# Designing a nanobody against a bacterial DUF86 domain-containing protein

The nanobody covers a mostly helical surface of its target, a bacterial DUF86 domain-containing protein, where hydrophobic and aromatic side chains lie among charged and polar ones. All structures and outcomes described here are computed predictions of that interface, not measurements.

Target sequence: MIIPLNKEVILSRIREIEKGKEKLLRFKDYSLEEFKSGENFAIAEHYLRRALEAVFDIGNHILSRIPGIRVSTYKDIALKLGEYGIIPGKFAKEVLVKMAGYRNRLVHFYAEVSIEELYYIIQNNLNDFDEYLKYIKDLLENPEKFGLTLE

Starting nanobody: QVQLQESGGGLVQAGGSLRLSCAVSGSLWGLITIGWYRQAPGKQREFVASITIFGGTNYRDSVKGRFTISRDNAKNTVYLQMNSLKPEDTAVYYCNAHELVDYDTGDEYDYWGQGTQVTVSS

Predicted structure:
């Protein structure tokens, strides 16, 4: 029995990723010194964490509709998305696995997370969300290409 | 997909200066330390200098006071300013990026540039 994808669940998570990216882009023109001031770190951490969680919420939803797949970690989700051809295997292994690792850092090692590392991600990694969303939007437009259906 | 592109090597007289650059591209999500290593003919590769994402620096004792490592976060580029160069500094200089991705699992990655030749004539 094939269980259809819930398009509205996926779209809701896409909106969370896009919102998070939009908020983080506000800091892209900041110098490191400007970023260090005020509540910028806390705001950036909040939106980055939510965007990363939404990435894996989408992945978990898609994989839950494929019979026999069990995942327990975000790293598992990243690897399975590549294995089953939902996203390119190279992107899964070289980018998405690292995004899973960073989300774990934000949750489990928050006291050690520095302003400088968030600043680096804002300057260099926000396009990784766009690439992920490109693959997810292709899935939503062409679900049969992936052996899936929409409800 | 991570790439390190070195530049700035060349031939210089003893006492002279060179500035090496390492441009970093690709997706690095972890804790990043960028460093320079060097290898002279017939010798093992040795550490020269490093800089963390936090701005902390370390130097090989023999280059302290002569070499300065710095980082431009906006350009994702690391520089090694080499002053008071000596013939014993002659080597191929390699840029390295070390990425600690997940503290919990201990996942780490190392990336290496192609190297740039530095030759110091007496």
């Amino acid at each position: 029995m094939i269980i259809p994808l819930n398009k509205e669940v996926i779209l809701s998570r896409i909106r969370e990723i896009e919102k998070g990216k939009e908020k983080l882009l506000r800091f892209k023109d900041y110098s490191l010194e400007e970023f260090k001031s005020g509540e910028n770190f806390a705001i950036a951490e909040h939106y980055l964490r939510r965007a990363l969680e939404a990435v894996f919420d989408i992945g978990n939803h898609i994989l839950s509709r494929i019979p026999g797949i069990r995942v327990s970690t975000y790293k598992d989700i990243a690897l399975k998305l590549g294995e089953y051809g939902i996203i390119p295997g190279k992107f899964a292994k070289e980018v998405l696995v690292k995004m899973a690792g960073y989300r774990n850092r934000l949750v489990h090692f928050y006291a050690e997370v520095s302003i400088e590392e968030l600043y680096y991600i804002i300057q260099n990694n926000l396009n990784d969300f766009d690439e992920y969303l490109k693959y997810i939007k292709d899935l939503l437009e062409n679900p049969e290409k992936f052996g899936l259906t929409l409800e | 997909q991570v790439q390190l592109q070195e530049s700035g090597g060349g031939l210089v007289q003893a006492g002279g200066s060179l500035r090496l650059s390492c441009a970093v591209s690709g997706s690095l999500w972890g804790l990043i330390t960028i460093g320079w290593y060097r290898q002279a003919p017939g010798k093992q590769r040795e550490f020269v200098a490093s800089i963390t994402i936090f701005g902390g620096t370390n130097y090989r004792d023999s280059v302290k006071g002569r070499f300065t490592i710095s980082r431009d976060n906006a350009k994702n580029t690391v520089y090694l300013q080499m002053n008071s160069l000596k013939p014993e500094d002659t080597a191929v200089y390699y840029c390295n990026a070390h990425e600690l991705v997940d503290y919990d699992t201990g996942d780490e990655y190392d990336y290496w540039g192609q190297g740039t030749q530095v030759t110091v004539s007496s």

Numbering runs sequentially along each chain, without an antibody scheme. Target residues are always identified as such, and all others belong to the nanobody. Each round mutates the working design, the best so far, and is compared with it.

## Round 1

What does Y103T do in CDR3?

Result: Predicted binding is essentially unchanged, so the working design keeps Y103. The tyrosine ring rests against target R105 and F109, whereas the short threonine only grazes them. At this stage, that packing appears to contribute little.

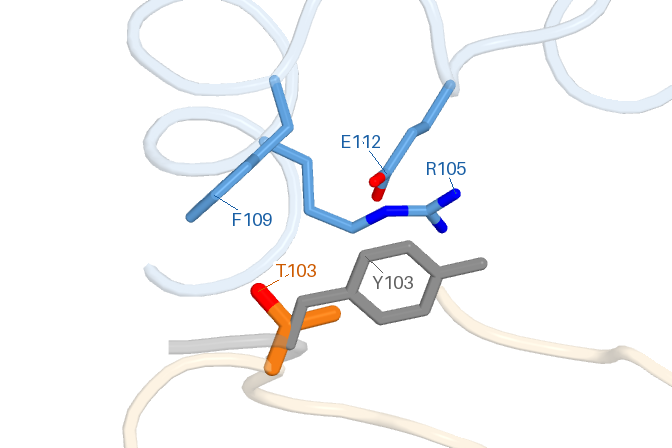
Y103T beside target R105, F109 and E112, with the old side chain gray, the new one orange and target residues blue. In every panel, a dashed line is a polar contact in that particular model; a bond that most other predictions lack is treated as absent in the text.

## Round 2

How does Y111I, further along CDR3, fare?

Result: The modelled interaction gets much weaker, and Y111 stays. Tyrosine makes a hydrogen bond to target K98, which an isoleucine side chain cannot supply. That loss is a plausible cause, although the variant cannot be placed reliably on the target.

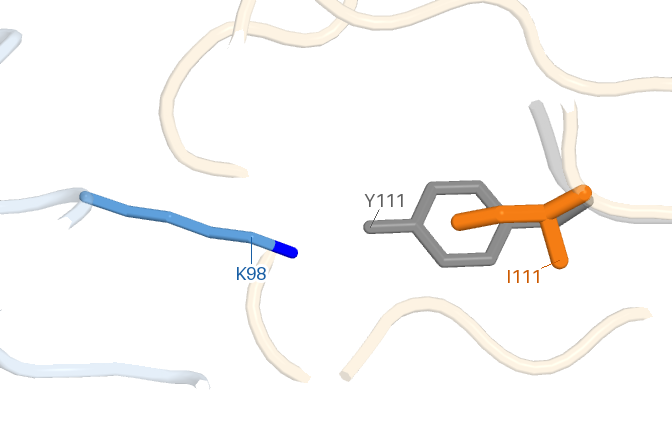
Y111I with target K98.

## Round 3

What follows from F54N in CDR2?

Result: This mutation is predicted to boost binding and joins the working design. Phenylalanine leans against target S114, while asparagine hydrogen-bonds to it, suggesting that a small polar partner better suits this loop serine. In CDR3, D104 also gains a hydrogen bond to target N104.

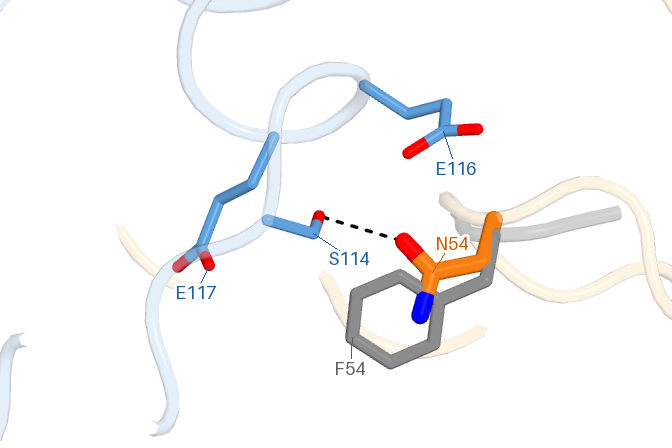
F54N near target S114, E116 and E117.

## Round 4

What happens with W29P in CDR1?

Result: Proline is predicted to diminish binding sharply and is discarded. W29 nestles among target L48, L52, K98, M99, Y102, I121, N125 and F129, and hydrogen-bonds to target D128. The variant has no dependable binding arrangement. Proline probably leaves this largely hydrophobic pocket unfilled, and it also lacks a hydrogen-bond donor.

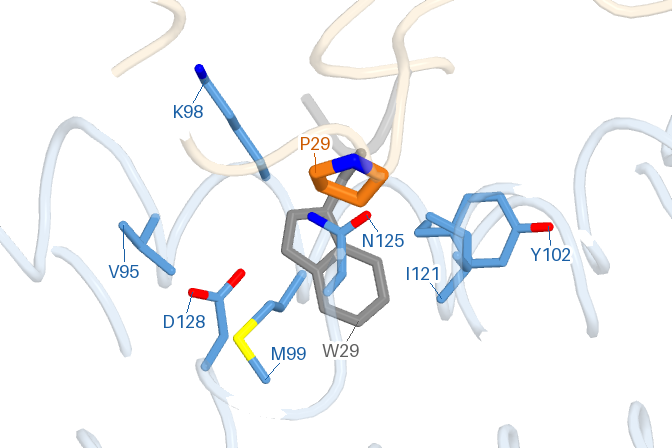
W29P overlaid on the earlier design's pose, with target K98, M99, Y102, I121 and D128.

## Round 5

How does the neighbouring CDR1 mutation L28M affect binding?

Result: The modelled interaction gets stronger, and M28 is carried forward. Just before this mutation, L28 only brushes target Y120, I121 and N125. M28 makes a backbone hydrogen bond to target N125. Nearby, L31 shifts from target Y120 to target R105 and E117, while I32 meets target Y120. The flexible, unbranched methionine may help the loop settle.

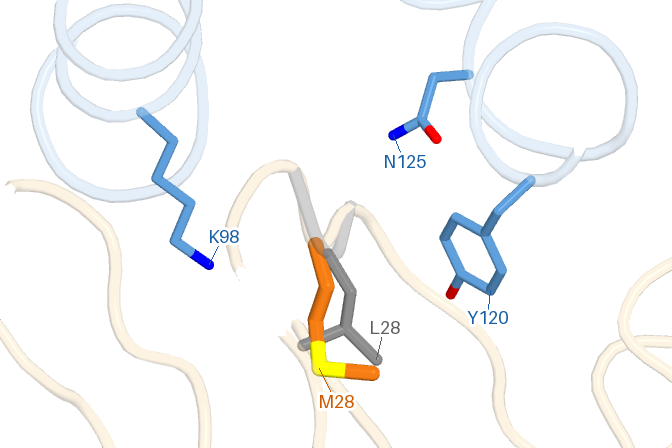
L28M alongside target K98, Y120 and N125.

## Round 6

What is the effect of G56K in CDR2?

Result: Lysine is predicted to boost binding and is kept. Neither residue holds a steady contact with the target, so the benefit may be indirect. In CDR3, D102 gains a salt bridge to target K75, and Y103 reaches target G101. L31 leaves target R105 and E117 for target Y120, which I32 releases.

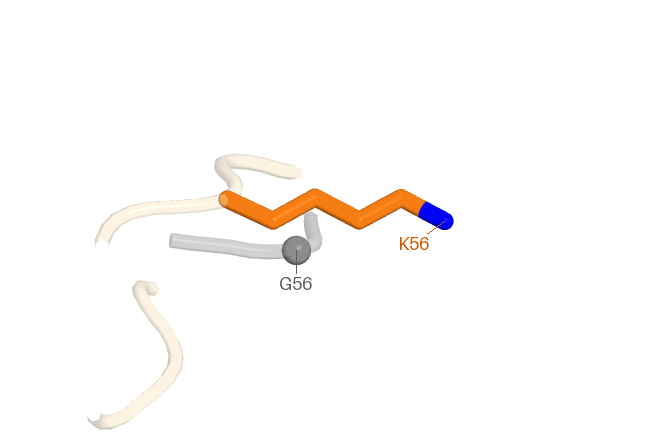
G56K, with no target residue near enough to draw.

## Round 7

What does E99Y change in CDR3?

Result: The modelled interaction becomes far weaker, so E99 remains. Glutamate lies against target K98 and forms a salt bridge with it. No trustworthy pose emerges for the variant, but a bulky, neutral tyrosine would forfeit that charge pairing, which likely contributes to the loss.

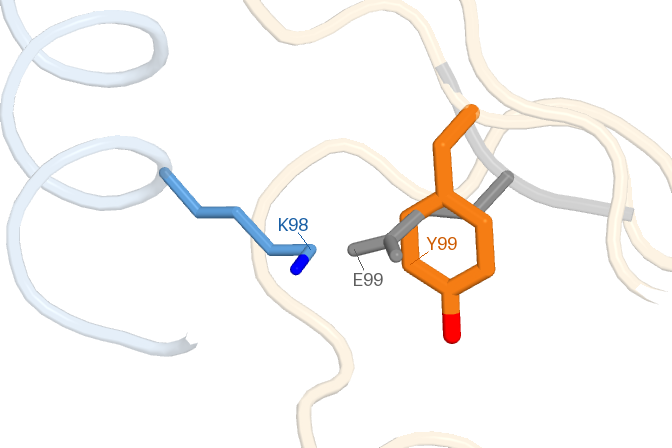
E99Y with target K98.

## Round 8

What happens when M28L returns leucine to CDR1?

Result: The reversal is predicted to diminish binding greatly, and the working design retains M28. Both residues make the backbone hydrogen bond to target N125 here, so that bond cannot explain the difference. Methionine is favored in both directions of the swap, for reasons the contacts do not reveal.

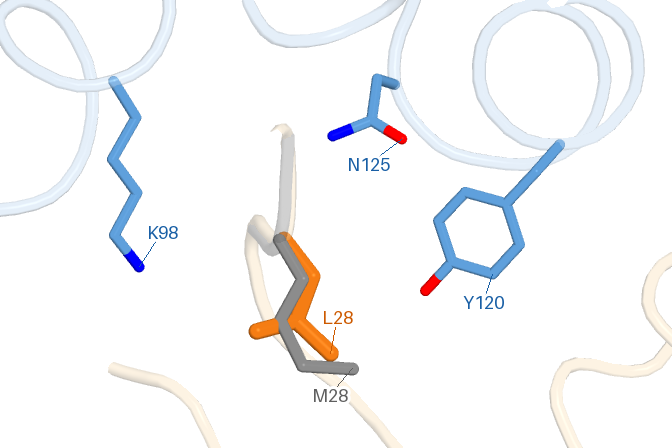
M28L alongside target K98, Y120 and N125.

## Round 9

How does T52D+H98N, spanning CDR2 and CDR3, fare?

Result: The modelled interaction gets weaker, and the pair is set aside. Neither position steadily touches the target before or after. I32 replaces L31 against target Y120, and Y109 gains packing against target K98. These shifts offer no clear explanation, and neither mutation can be blamed alone.

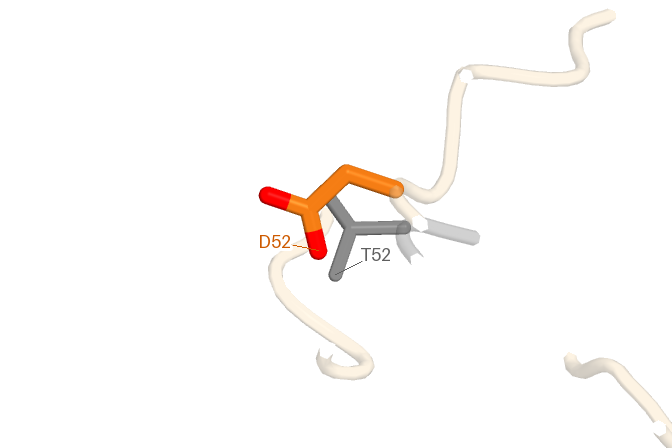
T52D, with no target residue within drawing range.

## Round 10

What comes of G106D in CDR3?

Result: Aspartate is predicted to diminish binding, so G106 stays. Neither residue engages the target consistently, but D102 loses its salt bridge to target K75. Meanwhile Q1 meets target K90, and L31 trades target Y120 for target R105 and E117. Replacing flexible glycine with another acid may unsettle this already acidic loop.

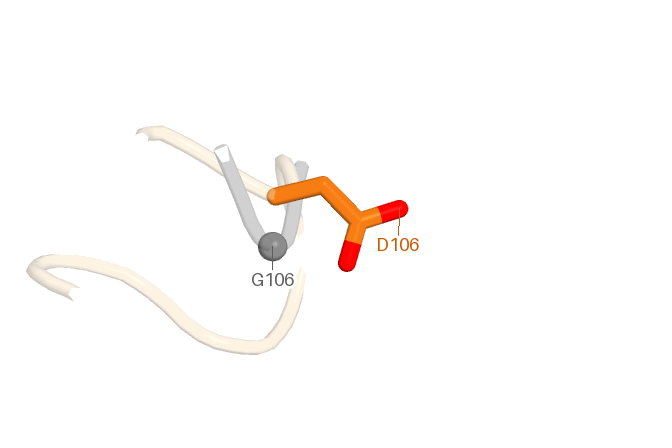
G106D, with no target residue close enough to show.

## Round 11

What does T33A+N58E+L100K+D110E do across the three CDRs?

Result: The modelled interaction gets stronger, and all four mutations enter the working design. None of these positions has a steady target contact in either form. D107 takes over from D102 in the salt bridge to target K75, and Y103 loses contact with target G101. The gain may come from loop shape or charge, and belongs to the set as a whole.

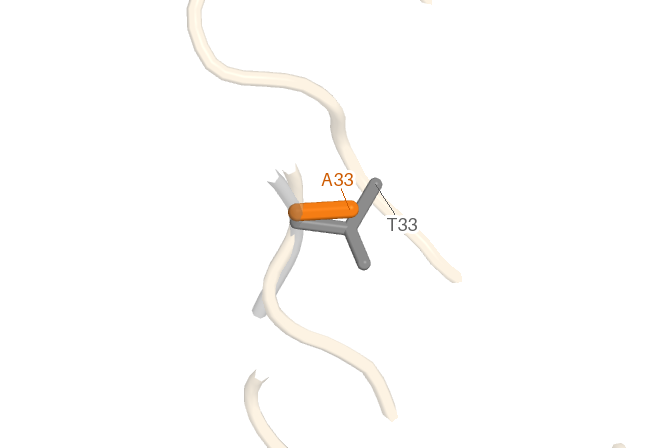
T33A, with no target residue near enough to draw.

## Round 12

How does W29F, exchanging aromatic rings in CDR1, affect binding?

Result: Phenylalanine is predicted to diminish binding severely, and W29 is retained. The smaller ring still touches target K98, M99, Y102, I121 and N125, but loses target L48, L52 and F129 and the hydrogen bond to target D128. S27 also parts from target V95, and framework N73 from target Q123 and N124. A new hydrogen bond from Y103 to target R105 does not compensate. Together with W29P, this suggests that the pocket favors tryptophan's reach and its ring NH.

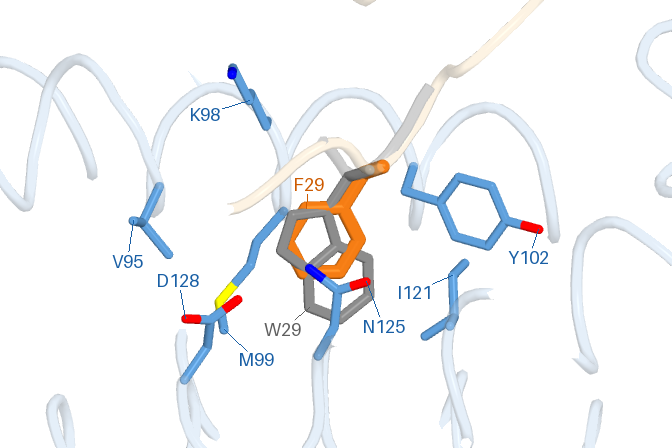
W29F among target K98, M99, Y102, I121, N125 and D128.

## Round 13

What happens with Y103V in CDR3?

Result: The modelled interaction weakens, so Y103 stays. Valine keeps contact with target F109 but not target R105. Elsewhere, N73 loses target Q123 and Q1 gains target K90. Reduced packing may matter, yet the similarly small threonine is tolerated in round 1. Its polarity or the different surrounding sequence could account for that.

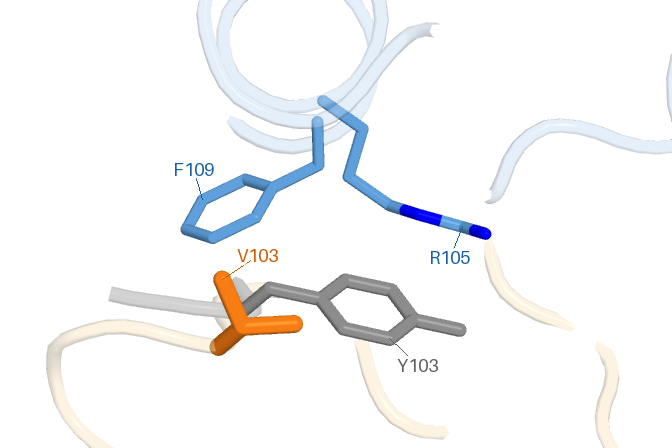
Y103V beside target R105 and F109.

## Round 14

What does T52D+H98N do in the current working design?

Result: This time the pair is predicted to boost binding and is adopted. Both positions still lack steady target contacts. Y103 adds packing against target G101 and Y102, and the salt bridge to target K75 passes from D107 back to D102. Only the round 11 mutations separate this test from round 9, so the pair's effect appears to depend on them.

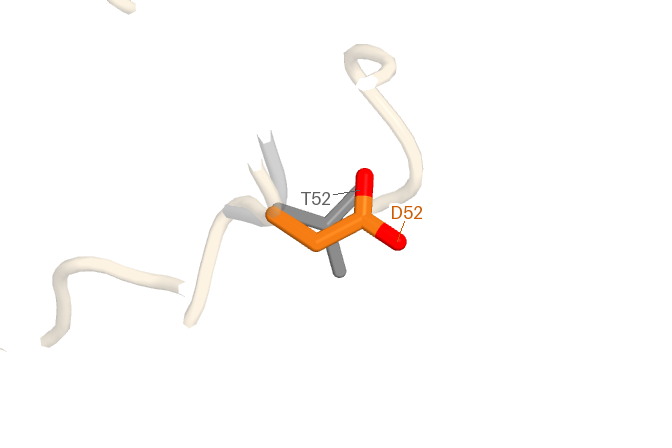
T52D, with no target residue close enough to show.

## Round 15

How does S27Q+W29R+L31F+D104K, in CDR1 and CDR3, fare?

Result: The modelled interaction gets far weaker, and the set is rejected. Beforehand, S27 touches target V95 and hydrogen-bonds to target D128, with a backbone hydrogen bond to target K98. W29 fills its pocket, L31 rests on target Y120, and D104 skims target N104 and F109. The variant cannot be positioned with confidence. Charged arginine in the hydrophobic pocket is a likely culprit, but this round does not isolate it.

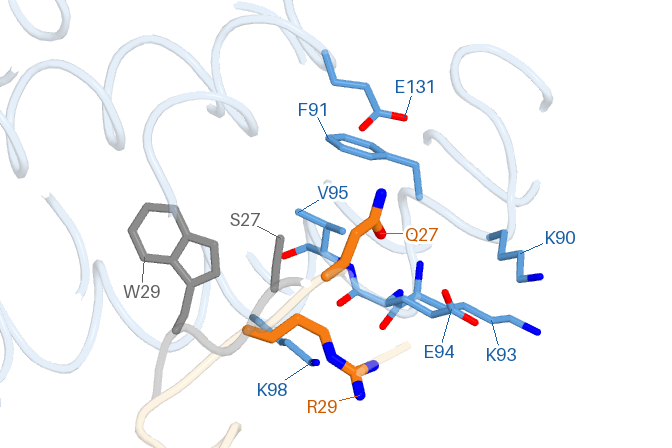
W29R and S27Q overlaid on the earlier design's pose, with target K90, E94, V95 and K98.

## The final design and what the target favors

The best design comes from round 14 and carries L28M+T33A+T52D+F54N+G56K+N58E+H98N+L100K+D110E. Its modelled interaction is far stronger than the starting nanobody's, and its interface is predicted with confidence.

Final nanobody: QVQLQESGGGLVQAGGSLRLSCAVSGSMWGLIAIGWYRQAPGKQREFVASIDINGKTEYRDSVKGRFTISRDNAKNTVYLQMNSLKPEDTAVYYCNANEKVDYDTGDEYEYWGQGTQVTVSS

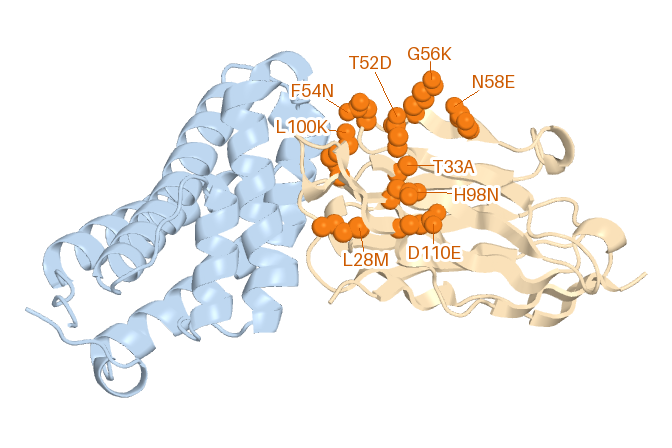
The whole final complex, with the target pale blue, the nanobody pale orange and side chains that differ from the start as orange spheres.

The predictions favor tryptophan at position 29, filling the hydrophobic pocket and bonding to target D128, with methionine beside it at 28. Around target K98, they favor an acid at 99 and a hydrogen-bonding tyrosine at 111. Asparagine at 54 suits target S114, and tyrosine at 103 covers target R105 and F109, although threonine is tolerated in the starting design. L31, I53 and framework N76 surround target Y120, but none is tested alone.

The predictions argue against shrinking W29, removing the polar partners of target K98, restoring leucine at 28, or placing valine at 103 or aspartate at 106. Loop positions without direct contacts also influence predicted binding, and their mutations are best judged in the sequence that will carry them.